User: The target is N(4)-acetylcytidine amidohydrolase from Yersinia pseudotuberculosis serotype IB: MNREITFFGRFEADILADRKTITIRDSSESDFRSGEVLRVCRNEDGVFFCHIKVKSVTPVTLDGLSERHAEQENMSLDELKKVIKAIYPGLDRFYVIEFTRC

The starting binder is a nanobody: EVQLVESGGGLVQAGGSLRLFCAASGFISDFERSAWLRQAPGKRREWVAMIFRNDFTFYADSVKDRFTISRDNAKNTVSLQMNSLKPEDTAIYFCAATRPPPSSPNRAHRHWGQGTQVTVSS

Backbone model:
Amino acid sequence: MNREITFFGRFEADILADRKTITIRDSSESDFRSGEVLRVCRNEDGVFFCHIKVKSVTPVTLDGLSERHAEQENMSLDELKKVIKAIYPGLDRFYVIEFTRC
Amino acid sequence: EVQLVESGGGLVQAGGSLRLFCAASGFISDFERSAWLRQAPGKRREWVAMIFRNDFTFYADSVKDRFTISRDNAKNTVSLQMNSLKPEDTAIYFCAATRPPPSSPNRAHRHWGQGTQVTVSS
């Protein structure tokens, strides 16, 4: 039984083209396990578009985000921090979920 | 139950502009996010633009710098200003919104309307 994860439509093309290989989530989405396969749906309308396999889940703070994280997100570090602040205003404790499309 | 109603569609010449509106029966200020999607004949529905409660925005690459999503809490509407329209923008445009229910954080209710037709002639 595969659990579900959603991404904003902004990220669908990047995930399908393997340009985005991590996602950064708060504690409510921090219990995925290495090797777990997830159903990926668009956040806006629930449309399924692929599966991903979790490689790792690693804690990070906002200031701990690096240029490598930004590269794996296919955006600049400044943009990445702005996006995270928009999605999770006021939070500082996050988890980097690394994944591969499968 | 919240209902969304799109309006403002029509026929327009390439290079022209249209403004779409999305009206909600509930308070649009309660939505965590609002979005516009579109579906051309025979194609899958695609995402167009999104606006967050804090006014941060995303745009699809195909519409970036031509379309502007905005929200007016006083009029309880979300709108999409579409400039420099191309025949490829021809589609039914749908408004969507997400609100977190109190007992189900991050599990969003997706509300969307019937759509409004935009036709761009060449």

Where do they meet?

Advisor: With each chain numbered sequentially, the binder's CDR2 covers target Phe8, Arg10 and the helix bearing Lys82 to Ile87. Its framework, CDR1 and CDR3 meet the target stretch from Arg42 to Asp45. All structures and binding effects here come from computational prediction, not measurement.

User: What happens with binder Arg33 to Tyr and Pro102 to Tyr?

Advisor: This mutant ranks far better and becomes the reference. In CDR1, Tyr33 keeps arginine's contact with target Phe8 and hydrogen bond to Asn43, while also lying against Asn43 and Glu44 and hydrogen bonding to the latter. A ring with a hydroxyl plausibly suits this partly aromatic, partly polar patch. In CDR3, Tyr102 grazes target Asp26, whereas proline has no stable contact. The substitutions come together, so neither earns sole credit.

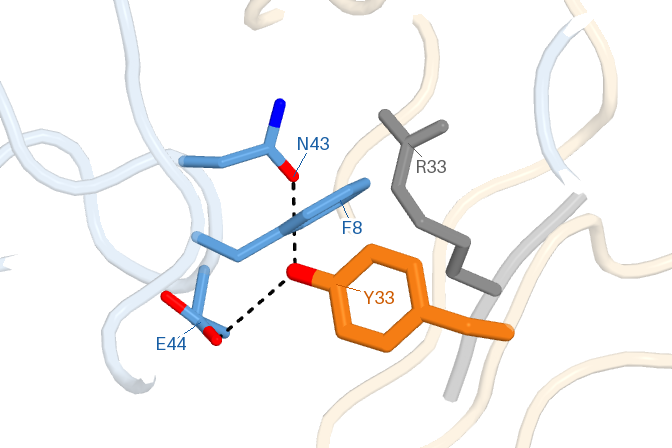
Binder Arg33 to Tyr, with the old side chain gray, the new one orange, and target Phe8, Asn43 and Glu44 blue. Each close-up shows one of several predicted models, with close polar atoms joined by dashes; the description keeps to bonds found in a majority of the models.

User: What about Pro105 to Ser in CDR3?

Advisor: Predicted affinity is higher, and this becomes the reference. Proline brushes target Thr6 and Asn43, while serine has no lasting partner. However, binder Tyr102 and Ser104 gain hydrogen bonds to target Thr6, so removing proline's backbone constraint may let the loop settle differently.

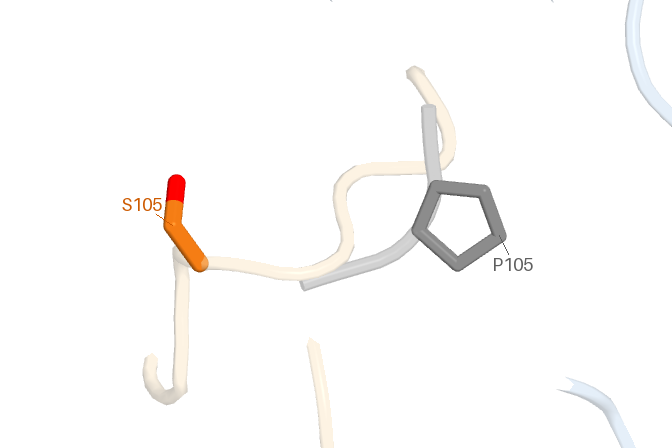
Binder Pro105 to Ser, with the old binder superimposed on the new pose and no target residue near enough to draw.

User: And Arg53 to Tyr in CDR2?

Advisor: It is predicted to bind worse, so Arg53 stays. Tyrosine rests on target Pro89, which arginine only skims, but binder Phe56 loses contact with target Glu79 and Val83. Accommodating the ring may cost packing along the helix.

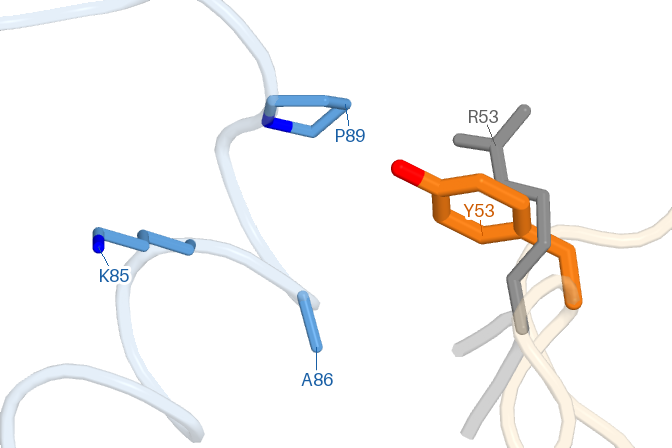
Binder Arg53 to Tyr beside target Lys85, Ala86 and Pro89.

User: How do Thr98 to Ser and Ser103 to Pro, both in CDR3, fare?

Advisor: The pair slightly underperforms in silico and is dropped. Ser98 loses threonine's faint contacts with target Phe8 and Asn43. Pro103 grazes target Thr6 and Glu29 as well as Asn43, which serine already reaches, so it seems to offer little in return.

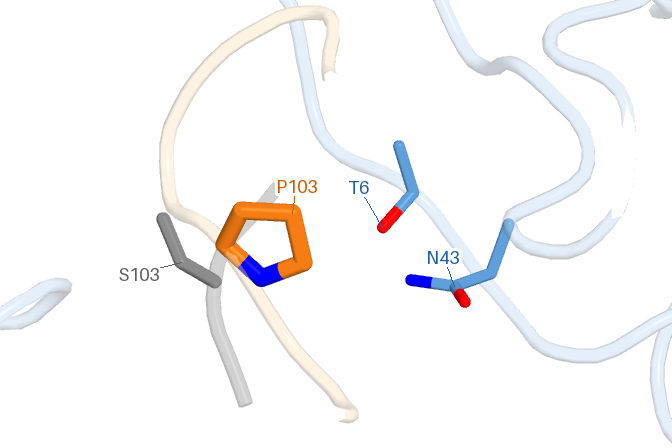
Binder Ser103 to Pro with target Thr6 and Asn43.

User: What does Glu32 to His do in CDR1?

Advisor: It is expected to enhance affinity and joins the reference. Glutamate only skims target Ala86 and Ile87, whereas histidine sits against Ile87 and hydrogen bonds to its backbone. A largely neutral ring able to donate a hydrogen bond probably suits this helix end better than a carboxylate does.

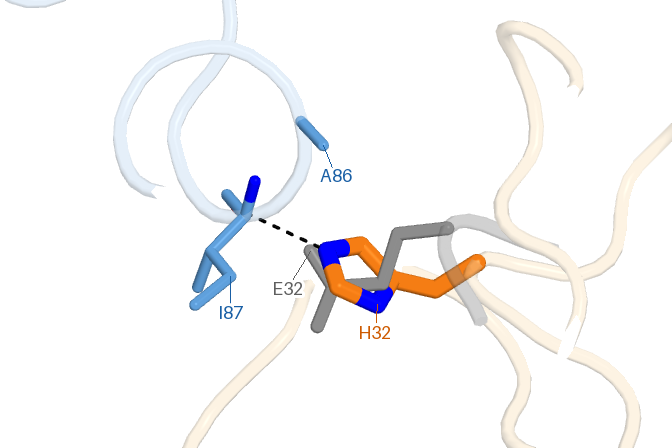
Binder Glu32 to His near target Ala86 and Ile87.

User: And Ser34 to Met in CDR1, with Ser104 to Pro in CDR3?

Advisor: This mutant ranks slightly worse, leaving the reference unchanged. Neither residue at binder position 34 steadily engages the target. Pro104 keeps the backbone hydrogen bond to target Thr6 and leans on Glu29 but, having no hydroxyl, loses serine's hydrogen bonds to Arg25 and Glu29. Binder Arg44 also loses its salt bridge to target Glu12. Either substitution could be responsible.

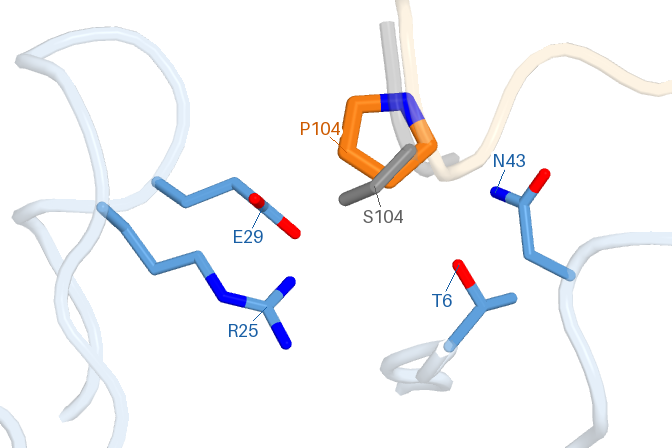
Binder Ser104 to Pro among target Thr6, Arg25, Glu29 and Asn43.

User: What about Phe58 to Leu in CDR2, with Arg107 to Ser in CDR3?

Advisor: Predicted affinity is lower, and neither is kept. Phe58 touches target Arg10, Phe11 and Val83, while the smaller leucine reaches only Arg10. Short, uncharged Ser107 gives up arginine's salt bridge to target Glu4. Packing and charge pairing are lost together, so this mutant alone cannot separate their effects.

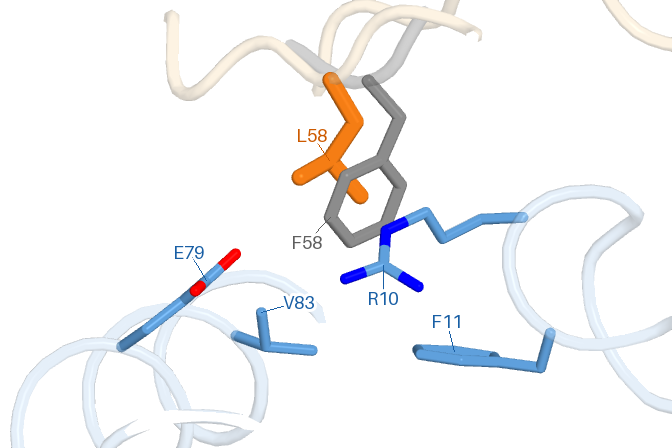
Binder Phe58 to Leu with target Arg10, Phe11, Glu79 and Val83.

User: How about Asp55 to Gly and Phe56 to Tyr in CDR2?

Advisor: The mutant slightly outperforms the reference in silico and replaces it. Binder position 55 has no stable contact either way, and Tyr56 covers target Lys82, Val83 and Ala86 just as phenylalanine does. The contacts do not explain this small gain.

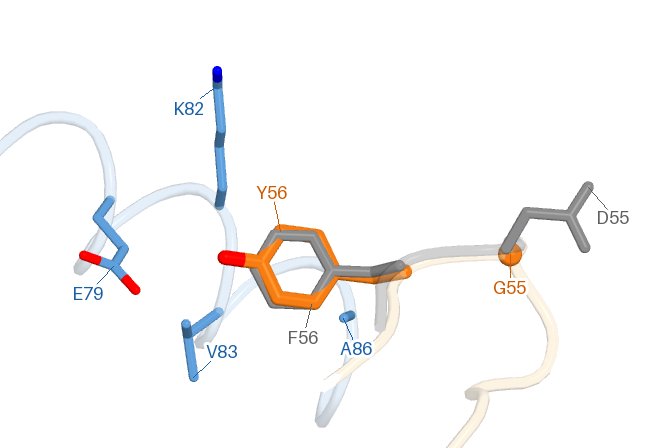
Binder Phe56 to Tyr and Asp55 to Gly, with target Glu79, Lys82, Val83 and Ala86.

User: What does Phe58 to Leu do alone?

Advisor: It ranks about the same, and Phe58 stays. Leucine again holds target Arg10 and loses Phe11 and Val83, while a new hydrogen bond from binder Tyr56 to target Glu79 may compensate. This points to Arg107 to Ser as the likelier cause of the earlier drop, although the reference has since changed.

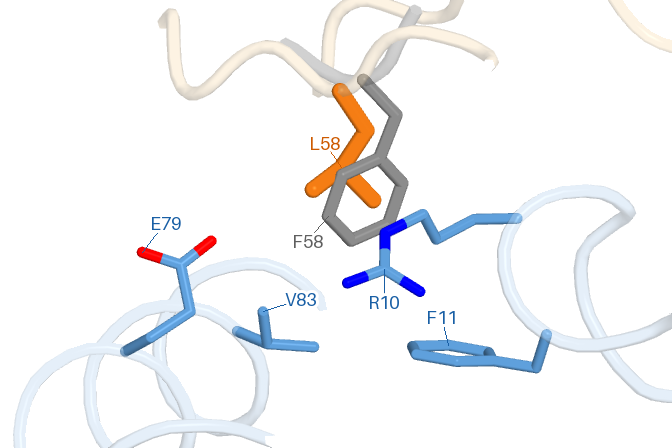
Binder Phe58 to Leu beside target Arg10, Phe11, Glu79 and Val83.

User: And Phe58 to Leu combined with Ser104 to Pro?

Advisor: Predicted affinity is essentially unchanged, so the reference stands. Leu58 retains only target Arg10, while Pro104 rests against target Glu29, which serine now merely brushes. Binder His109 gains contacts with target Glu44 and Asp45, and binder Arg44 loses its salt bridge, so gains and losses may cancel.

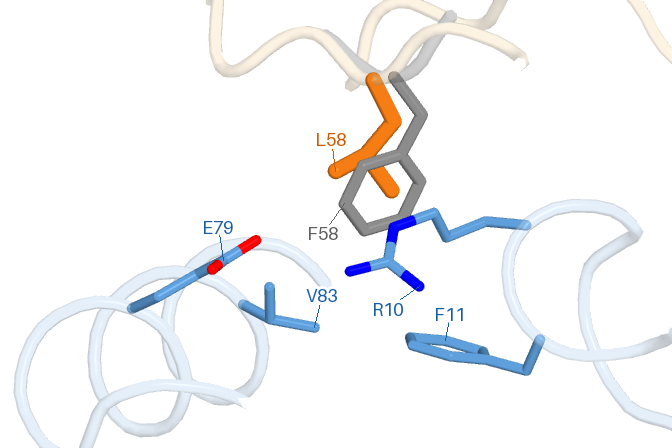
Binder Phe58 to Leu, shown with target Arg10, Phe11, Glu79 and Val83.

User: What about Ser104 to Pro by itself?

Advisor: It performs about equally in silico and is not adopted. Proline lies against target Glu4, Ile5 and Glu29, replacing serine's light touch on Glu29, yet the broader contact brings no predicted benefit. Its neutrality hints that Met34 contributes to the earlier slight decline, though Ser104 has different contacts in that reference.

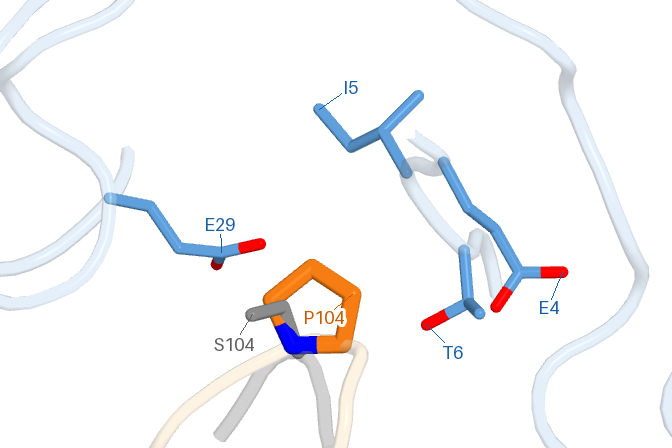
Binder Ser104 to Pro near target Glu4, Ile5, Thr6 and Glu29.

User: What happens with Phe58 to Arg and Ser104 to His?

Advisor: This mutant is predicted to bind far worse and is discarded. Arg58 forms a salt bridge with target Glu79, but replaces phenylalanine's packing with a positive charge near target Arg10. His104 reaches beyond serine, contacting target Glu29 and Phe32 and hydrogen bonding to Asp31 and the Ser28 backbone. The binder shifts, and its Tyr33 and Leu37 lose packing along target Asn43 to Asp45. Charge repulsion, histidine's bulk or both may drive the move.

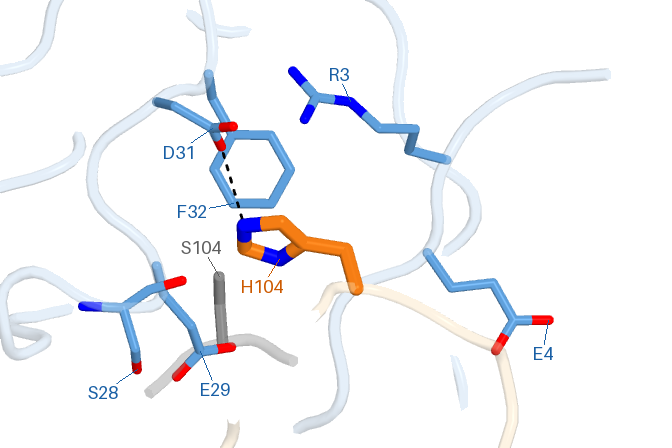
Binder Ser104 to His, with the old binder superimposed on the new pose, beside target Arg3, Glu4, Ser28, Glu29, Asp31 and Phe32.

User: How do Thr57 to Pro and Phe58 to Leu fare in CDR2?

Advisor: They rank about level with the reference, which is retained. Neither threonine nor proline at binder position 57 has a steady partner, and Leu58 again keeps only target Arg10. Some packing along target Asn43 to Asp45 also disappears, so the contacts leave the level result unexplained.

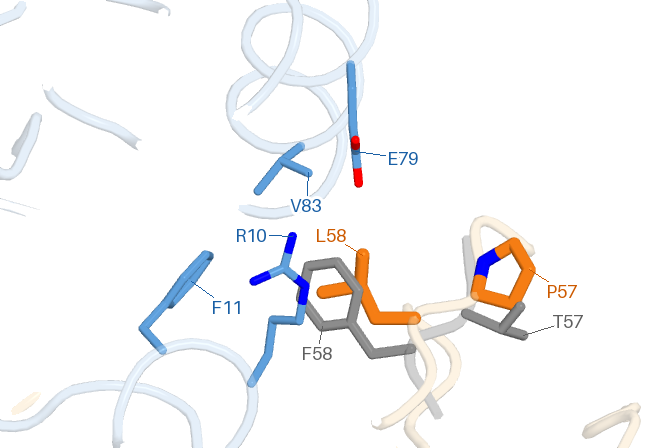
Binder Phe58 to Leu and Thr57 to Pro, with target Arg10, Phe11, Glu79 and Val83.

User: And His32 to Trp in CDR1, with Arg110 to His in CDR3?

Advisor: The pair is expected to reduce affinity and is not carried forward. Trp32 preserves histidine's packing and backbone hydrogen bond at target Ile87, and adds Phe8. His110, however, loses arginine's hydrogen bond to the target Asn43 backbone and its contact with Asn43 and Glu44. That shorter reach is a plausible cause, but bulky tryptophan may also contribute, since CDR2 loses some helix contacts.

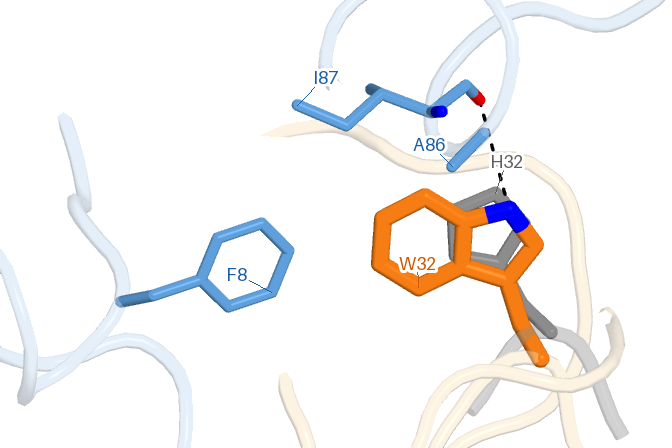
Binder His32 to Trp beside target Phe8, Ala86 and Ile87.

User: What about His32 to Asn?

Advisor: Predicted affinity is slightly lower, so histidine stays. Asparagine only grazes target Ile87 and lacks the hydrogen bond to its backbone. It can donate hydrogen bonds too, which suggests that the ring's reach and shape matter here.

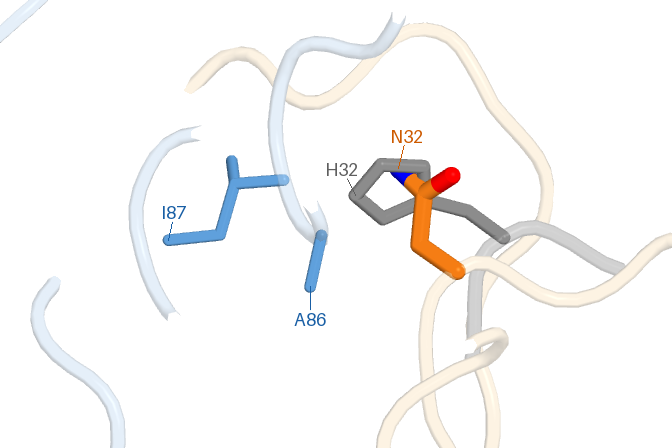
Binder His32 to Asn with target Ala86 and Ile87.

User: Which design ranks best overall?

Advisor: The one carrying Glu32 to His, Arg33 to Tyr, Asp55 to Gly, Phe56 to Tyr, Pro102 to Tyr and Pro105 to Ser. It ranks far better than the start, with a confidently predicted interface.

Its sequence is: EVQLVESGGGLVQAGGSLRLFCAASGFISDFHYSAWLRQAPGKRREWVAMIFRNGYTFYADSVKDRFTISRDNAKNTVSLQMNSLKPEDTAIYFCAATRPPYSSSNRAHRHWGQGTQVTVSS

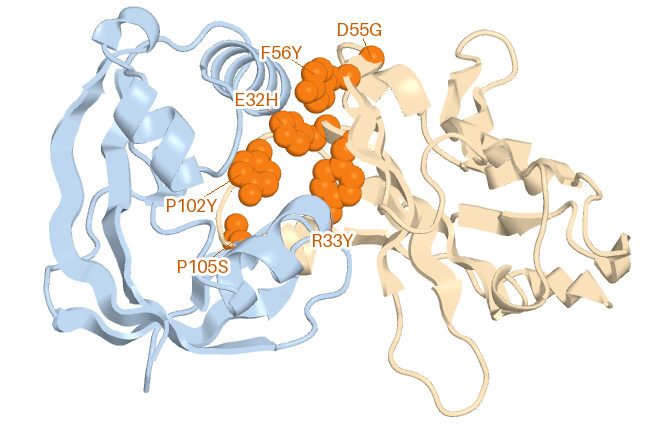
The whole final complex, with the target pale blue, the binder pale orange and side chains that differ from the start as orange spheres.

User: What does this target want from a binder?

Advisor: The predictions favor aromatic coverage of target Phe8 and the Lys82 to Ile87 helix, supplied by binder Tyr33, Phe52, Tyr56 and Tyr102. At binder position 32, they prefer histidine, which reaches the target Ile87 backbone, over glutamate or asparagine. Position 58 accepts either hydrophobic residue, phenylalanine or leucine, and position 105 does better with serine than proline.

They also appear to favor long, positive side chains in CDR3, with Arg107 pairing with target Glu4 and Arg110 reaching target Asn43 and Glu44, though neither is changed alone. The binder's framework residues Leu37, Arg45, Trp47 and Trp112 complete the surface against target Arg42 to Asp45.

The predictions disfavor tyrosine at binder position 53 and, most strongly, arginine at 58 combined with histidine at 104. Both mutants gain contacts at the edge of the site while giving up established packing.